Interviewer: How does the starting minibinder sit on the PKD domain of human polycystin-1?

The target is: LRATPSPEARVLQGVLVRYSPVVEAGSDMVFRWTINDKQSLTFQNVVFNVIYQSAAVFKLSLTASNHVSNVTVNYNVTVERMNRMQ

The starting design is: LKLNVKIGETVLISLIDYEKGEVNRYARLLSVIESEKREFPVFLVTDPNPRHAIIAVDELKVIKN

The predicted pose of the binder on its target:
């Protein structure tokens, strides 16, 4: 299980990132995406869309589950400021 | 908290979009999170697609009416 594009790759402030899960097998997979371990920031979607507006480090968690497995991976997302691109 | 916005409230905010520059979008405040001793409001953008855009904003500019 992993997220693509890699959440630990370069992330720019103001750029929409569309995260997708990569699994080798399984049907009826449920995907959950969580920011900073907050229940209020937990989303059940196959594709997770996010625009980071702050230069900071955020935690992104991806959980994939079905009736036989439950796997969680965690990432540190480092967001770079767009101001450096001017 | 410098925001004049309650959790669950939808307001017009100024966002940075890489392709379009500064844009105004309606967004609902979901939570305020902490990272590295800073507070970040997190919004769900409701204007183009309410379930697919999430924003953490260091300094929010709520557009006045």
């Amino acid at each position: 299980l992993r997220a693509t594009p890699s959440p630990e790759a370069r992330v720019l402030q103001g750029v929409l990132v569309r995260y997708s899960p990569v699994v080798e097998a399984g049907s009826d997979m449920v995907f959950r995406w969580t920011i900073n371990d907050k229940q209020s920031l937990t989303f059940q979607n196959v594709v997770f869309n996010v625009i980071y507006q702050s230069a900071a480090v955020f935690k992104l968690s991806l959980t994939a589950s079905n009736h036989v497995s439950n796997v969680t991976v965690n990432y540190n997302v480092t967001v770079e400021r767009m101001n450096r691109m001017q | 908290l410098k925001l004049n916005v309650k959790i669950g409230e939808t307001v017009l905010i100024s966002l940075i979009d890489y392709e379009k520059g500064e844009v105004n979008r309606y967004a609902r405040l979901l939570s305020v999170i902490e990272s590295e001793k800073r507070e970040f409001p997190v919004f769900l953008v409701t204007d183009p697609n309410p379930r697919h855009a999430i924003i953490a904003v260091d300094e929010l500019k709520v557009i006045k009416n």

Designer: Every structure and outcome here is computed, with no measurement behind it. The binder's fourth strand pairs with the target backbone around I51 to S54. Binder L30, I33, F40 and V42 cover a hydrophobic patch that includes target L41, F43 and F58, while binder I16 and Y18 reach target M82.

Interviewer: What does I16L/S31G/R51Y do?

Designer: Predicted affinity rises sharply, making this candidate the incumbent. On the fourth strand, arginine only grazes the target, whereas tyrosine lies against target L16, N49 and I51. Binder L16 adds contacts with target Q13 and G14, and glycine gives up serine's hydrogen bond to target S40. Extra nonpolar burial may explain the gain, but the pose also shifts, and no mutation can be credited alone.

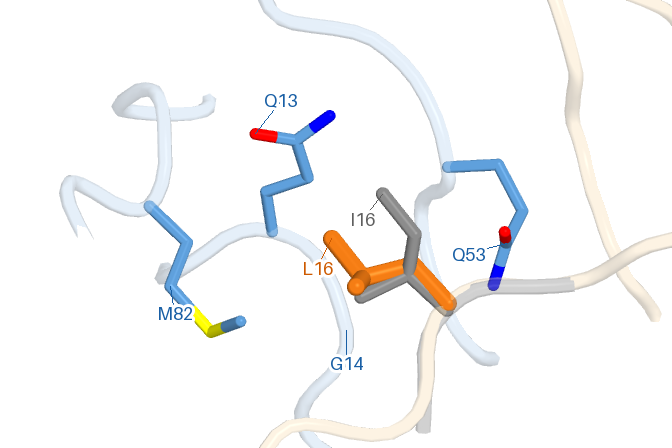
I16L beside target Q13, G14, Q53 and M82, with the old side chain gray, the new one orange and target residues blue. Dashes in these pictures mark polar contacts in a single prediction; the text counts only contacts that most of the models share.

Interviewer: What about S35F/F40W/Y51S?

Designer: It scores below the incumbent, which stays. Phenylalanine trades a loop hydrogen bond to target V57's backbone for packing, and tryptophan extends to target S54. Serine at 51 no longer reaches target L16, and binder I33 loses target I35 and F58. The added rings may displace useful packing, or losing the tyrosine may be the cost.

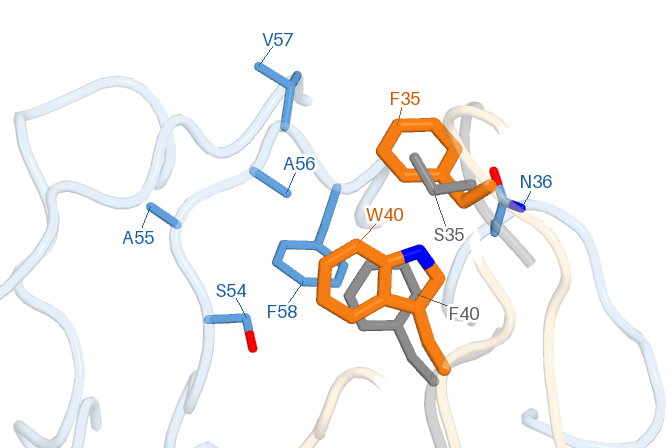
F40W and S35F near target N36, S54, A56, V57 and F58.

Interviewer: And L44K/D47E/N49F/V57I?

Designer: This set is predicted to improve binding slightly and is carried forward. Only position 49, in a loop, touches the target: asparagine skims target L16, while phenylalanine settles against it. A ring suits that hydrophobic neighbor, though binder Y51 loses its own contact there and the other mutations could contribute.

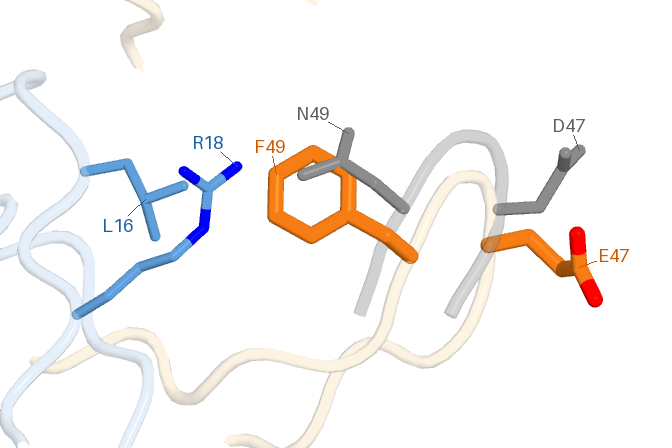
N49F and D47E with target L16 and R18.

Interviewer: How does L1G/K20E/F43W fare?

Designer: Predicted affinity is about level, so the incumbent holds. These binder positions, at the N-terminus and on the second and third strands, make no lasting target contact before or after. A salt bridge from binder E59 to target R81 disappears without evident cost.

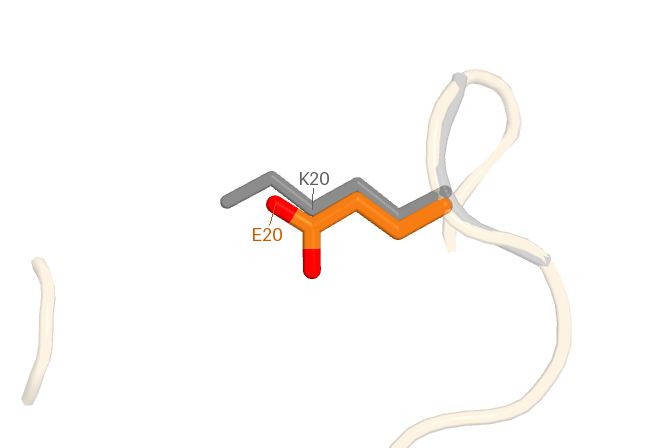
K20E, with no target residue close enough to draw.

Interviewer: What happens with E19S/G21E/R38F/H52V?

Designer: It scores about even and is not kept. Valine at 52 preserves histidine's strand pairing and its contacts with target F43 and F48. Serine gains a backbone bond to target G14, but replacing binder R38 and H52 removes hydrogen bonds to target A55 and N49. Gains and losses may cancel.

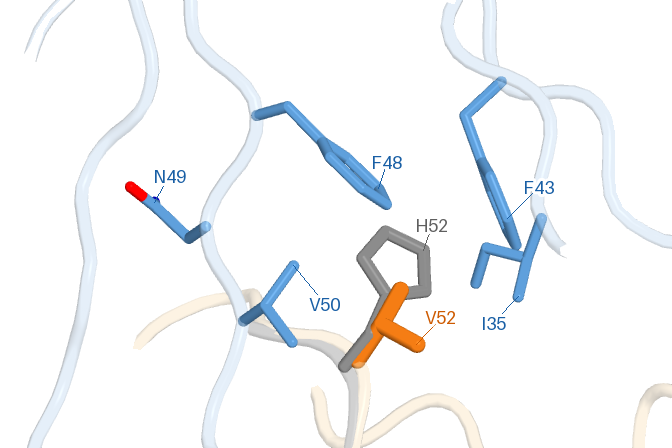
H52V among target I35, F43, F48, N49 and V50.

Interviewer: And I13A/K20E?

Designer: Predicted binding is essentially unchanged, and the incumbent stays. Neither position, on the first and second strands, engages the target. Elsewhere, binder I54 regains a backbone bond to target I51, while binder L16 slips off target G14 and M82.

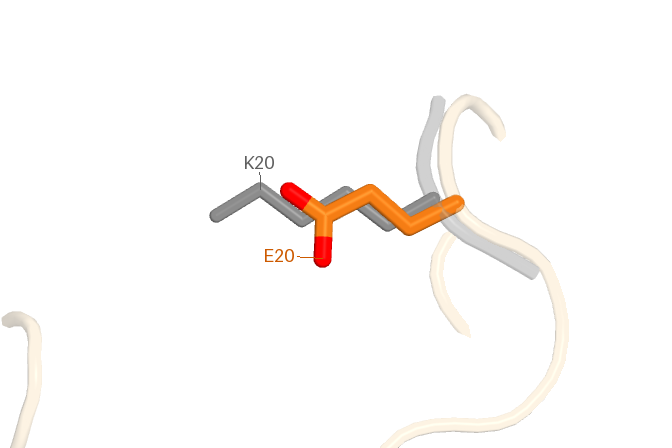
The K20E site, without target residues in drawing range.

Interviewer: What does E39D/P41A/K64A give?

Designer: It is expected to be a stronger binder and takes over, although none of these residues contacts the target steadily. Proline lacks a backbone NH and often disturbs sheets, so alanine may regularize the third strand. Neighboring binder V42 does now reach target I35, and binder I54 pairs with target I51, but P41A's role remains an inference.

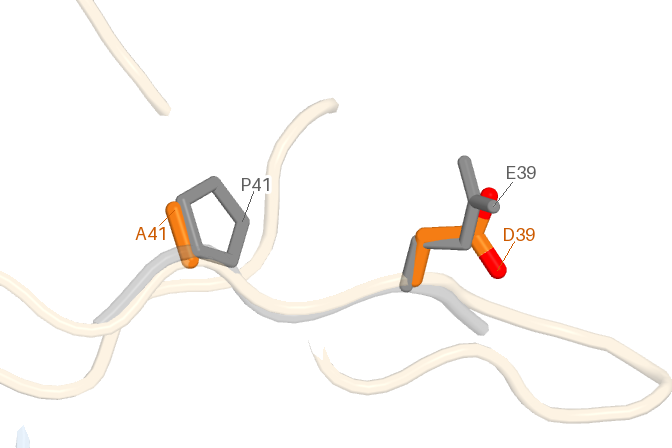
E39D and P41A, with no target residue near enough to show.

Interviewer: What about I13A/K20E on this background?

Designer: Here it scores slightly above the incumbent and is adopted. Both positions remain off the interface, and no contact change explains the gain. A small effect can apparently depend on the surrounding sequence.

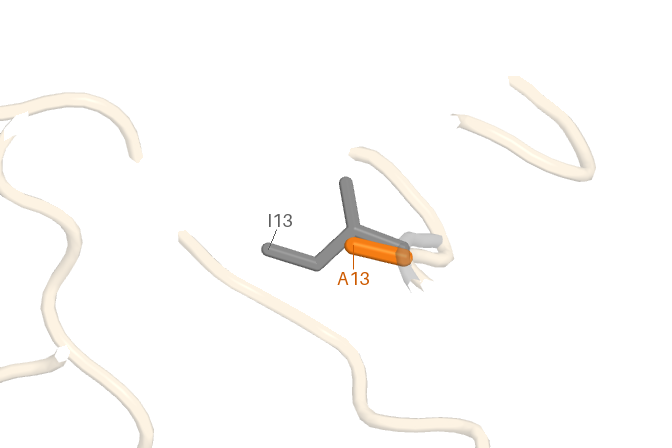
I13A, with no target residue in drawing range.

Interviewer: How about G31L/H52L/I55T?

Designer: Predicted affinity falls steeply, so it is dropped. Leucine at 52 keeps the strand pairing but loses target F43 and histidine's extra hydrogen bond to target N49. Binder L30 also leaves target F43, as the new leucine beside it presses on target Q39 and L41. Threonine, like isoleucine, touches target Q53. Uncovering that phenylalanine or crowding position 31 could be responsible.

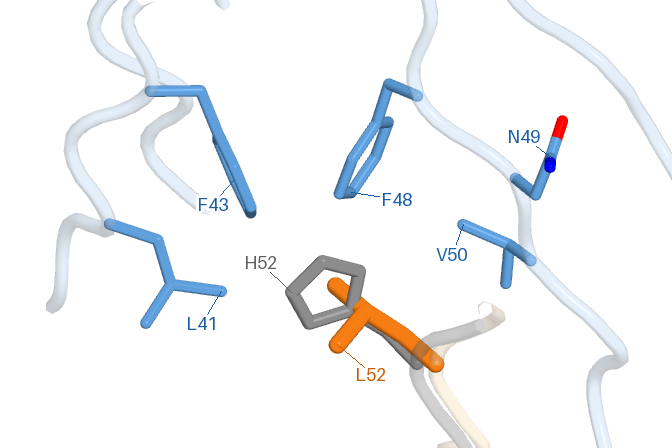
H52L near target L41, F43, F48, N49 and V50.

Interviewer: And V32Y/Y51F?

Designer: There is little change in predicted affinity, and the incumbent remains. Position 32 only brushes target K38 and L41 with either side chain. Phenylalanine at 51 keeps tyrosine's contacts with target N49 and I51, suggesting that the hydroxyl contributes little.

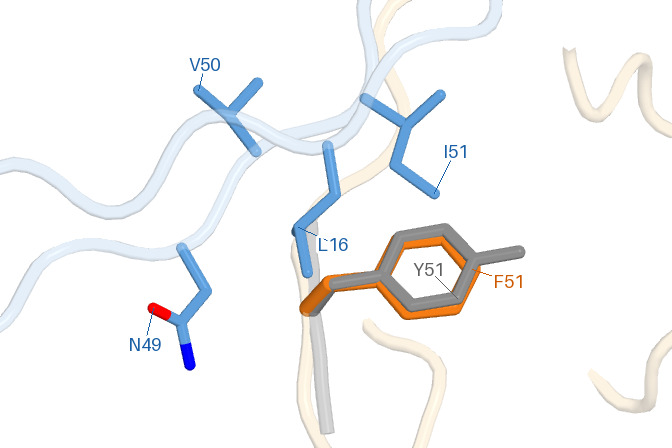
Y51F beside target L16, N49, V50 and I51.

Interviewer: What comes of L16W/V32S/I33F/A56Q?

Designer: It scores roughly level and is set aside. Phenylalanine at 33 spreads onto target K38 and F58, but tryptophan at 16 loses leucine's contacts with target Q13 and M82, perhaps an even trade. Position 32 stays peripheral, and position 56 bonds to target S54 through its backbone, which glutamine can also do.

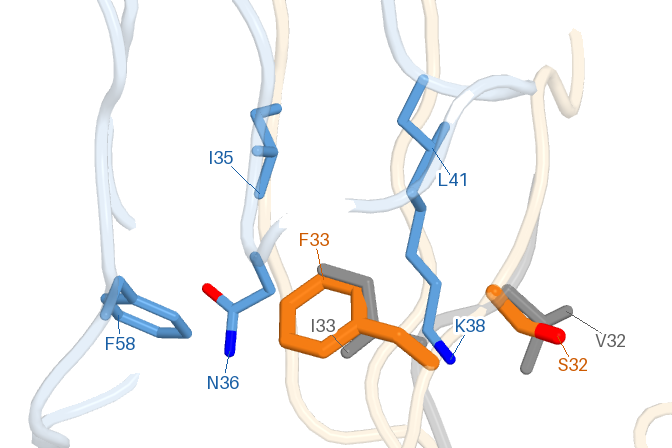
I33F and V32S with target I35, N36, K38, L41 and F58.

Interviewer: And the binder's F43W alone?

Designer: It is predicted to weaken binding slightly and is not retained. Neither ring has a stable target contact. Binder E34 gains a salt bridge to target K38, while binder Y18 and I33 lose packing against target G14 and L41 respectively, so the effect is probably indirect.

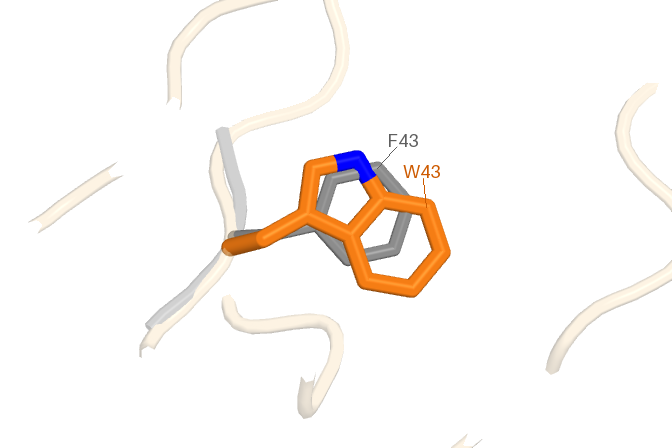
F43W, with no target residue close enough to appear.

Interviewer: What about L30F/I33Q/Y51L/E59V?

Designer: This candidate is expected to be a far weaker binder and is discarded. It cannot be placed reliably on the target, so its contacts are unknown. In the incumbent, L30 meets target F43, I33 covers target I35 and L41, Y51 rests on target I51, and E59 hydrogen-bonds to target S54. Glutamine would bring polarity to a greasy patch and valine cannot make that side-chain bond, but the cause is not isolated.

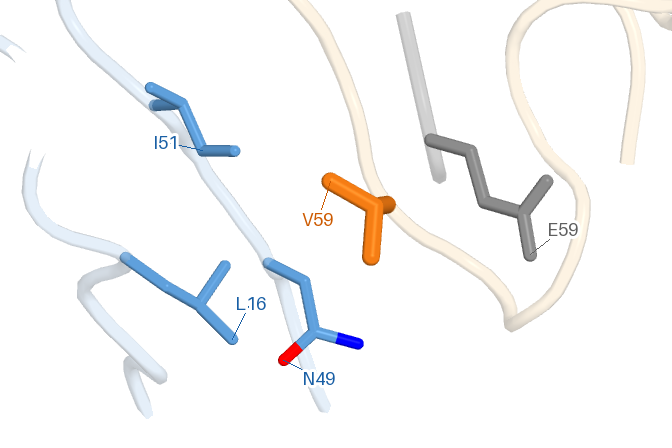
E59V with the old binder laid onto the new pose, showing target L16, N49 and I51.

Interviewer: How does L15Q/H52V/A56S compare?

Designer: It is predicted to impair binding, leaving the incumbent in place. Valine again lacks histidine's extra bond to target N49, and serine keeps the backbone bond to target S54. Glutamine at 15 swaps packing on target Q53 for a backbone bond, while binder L16 loses target Q13, Q53 and M82. Since H52V also appears in a level candidate, the disturbed first strand may matter more.

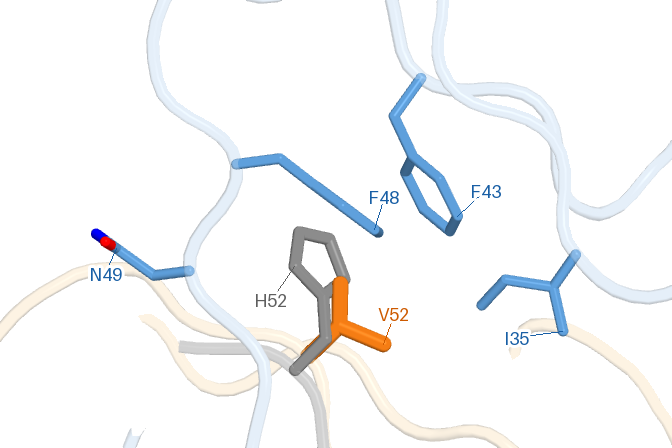
H52V near target I35, F43, F48 and N49.

Interviewer: And L1G alone?

Designer: Predicted affinity rises, and this becomes the incumbent. Neither leucine nor glycine at the terminus holds onto the target, so the contacts offer no explanation. Its companions in the earlier combination, or that different background, may mask the benefit there.

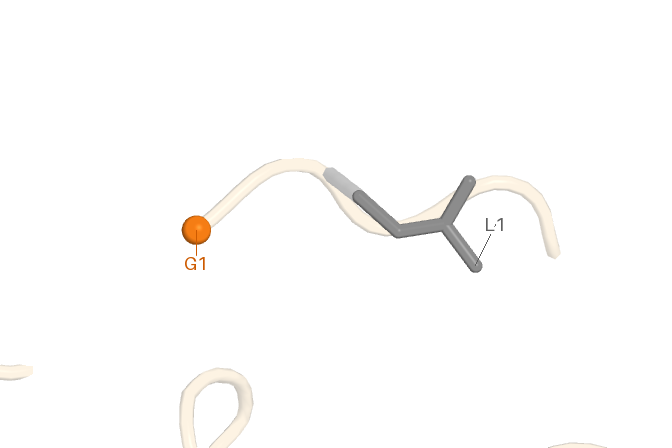
L1G with the old binder laid onto the new pose and no target residue near enough to draw.

Interviewer: What does L16T/Y18D do?

Designer: It scores far below the incumbent and is not kept. Threonine loses leucine's packing against target Q13 and M82. Aspartate keeps the backbone bond to target G14 and still touches target V15 and M82, but offers much less nonpolar surface than tyrosine. New hydrogen bonds to target R84 and Q86 apparently cannot make up for the hydrophobic cover.

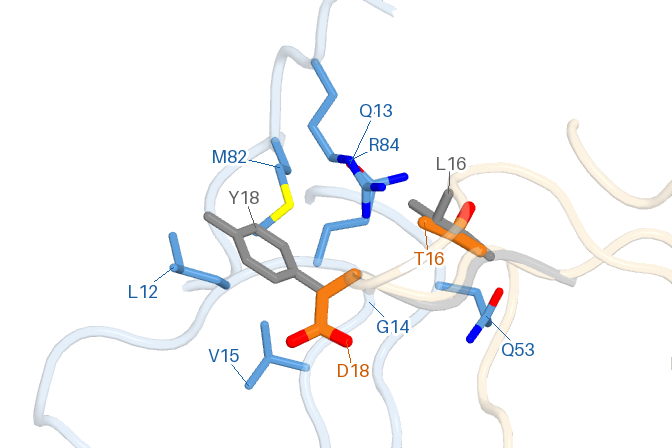
Y18D and L16T among target Q13, G14, V15, Q53, M82 and R84.

Interviewer: Which design is best overall?

Designer: The one carrying L1G/I13A/I16L/K20E/S31G/E39D/P41A/L44K/D47E/N49F/R51Y/V57I/K64A. Its predicted affinity is far above the starting design's, and its interface is modelled with confidence.

Its sequence is: GKLNVKIGETVLASLLDYEEGEVNRYARLLGVIESEKRDFAVFKVTEPFPYHAIIAIDELKVIAN

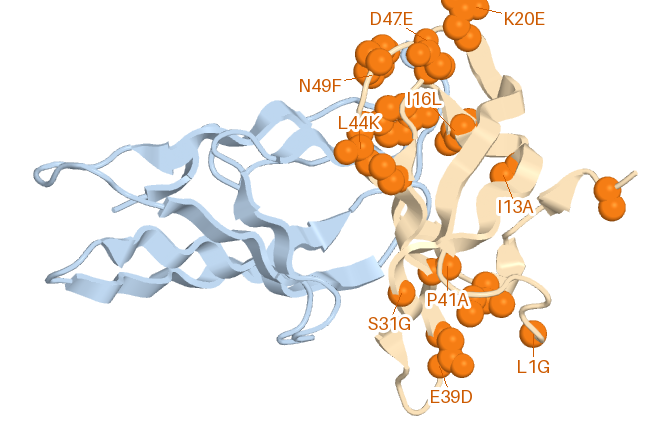
The whole final complex, with the target pale blue, the binder pale orange and side chains that differ from the start as orange spheres.

Interviewer: What does this target want from a binder?

Designer: The predictions favor a strand paired with target N49, I51 and Q53, flanked by hydrophobic packing. Binder H52 and I54 supply the pairing, with histidine also covering target F43 and F48 and adding a side-chain hydrogen bond. Aromatic rings at binder 49 and 51 suit target L16 and I51. Nonpolar binder L30, I33, F40 and V42 cover target I35, L41, F43 and F58, while binder L15, L16 and Y18 hold the region around target G14, Q53 and M82.

They disfavor combinations that put small polar residues at binder 16, 18 or 51, glutamine at 15 or 33, leucines at 31 and 52, or large rings at 35 and 40, though none of those mutations is isolated. Away from the interface, they favor glycine at position 1 and, less certainly, a third strand free of proline.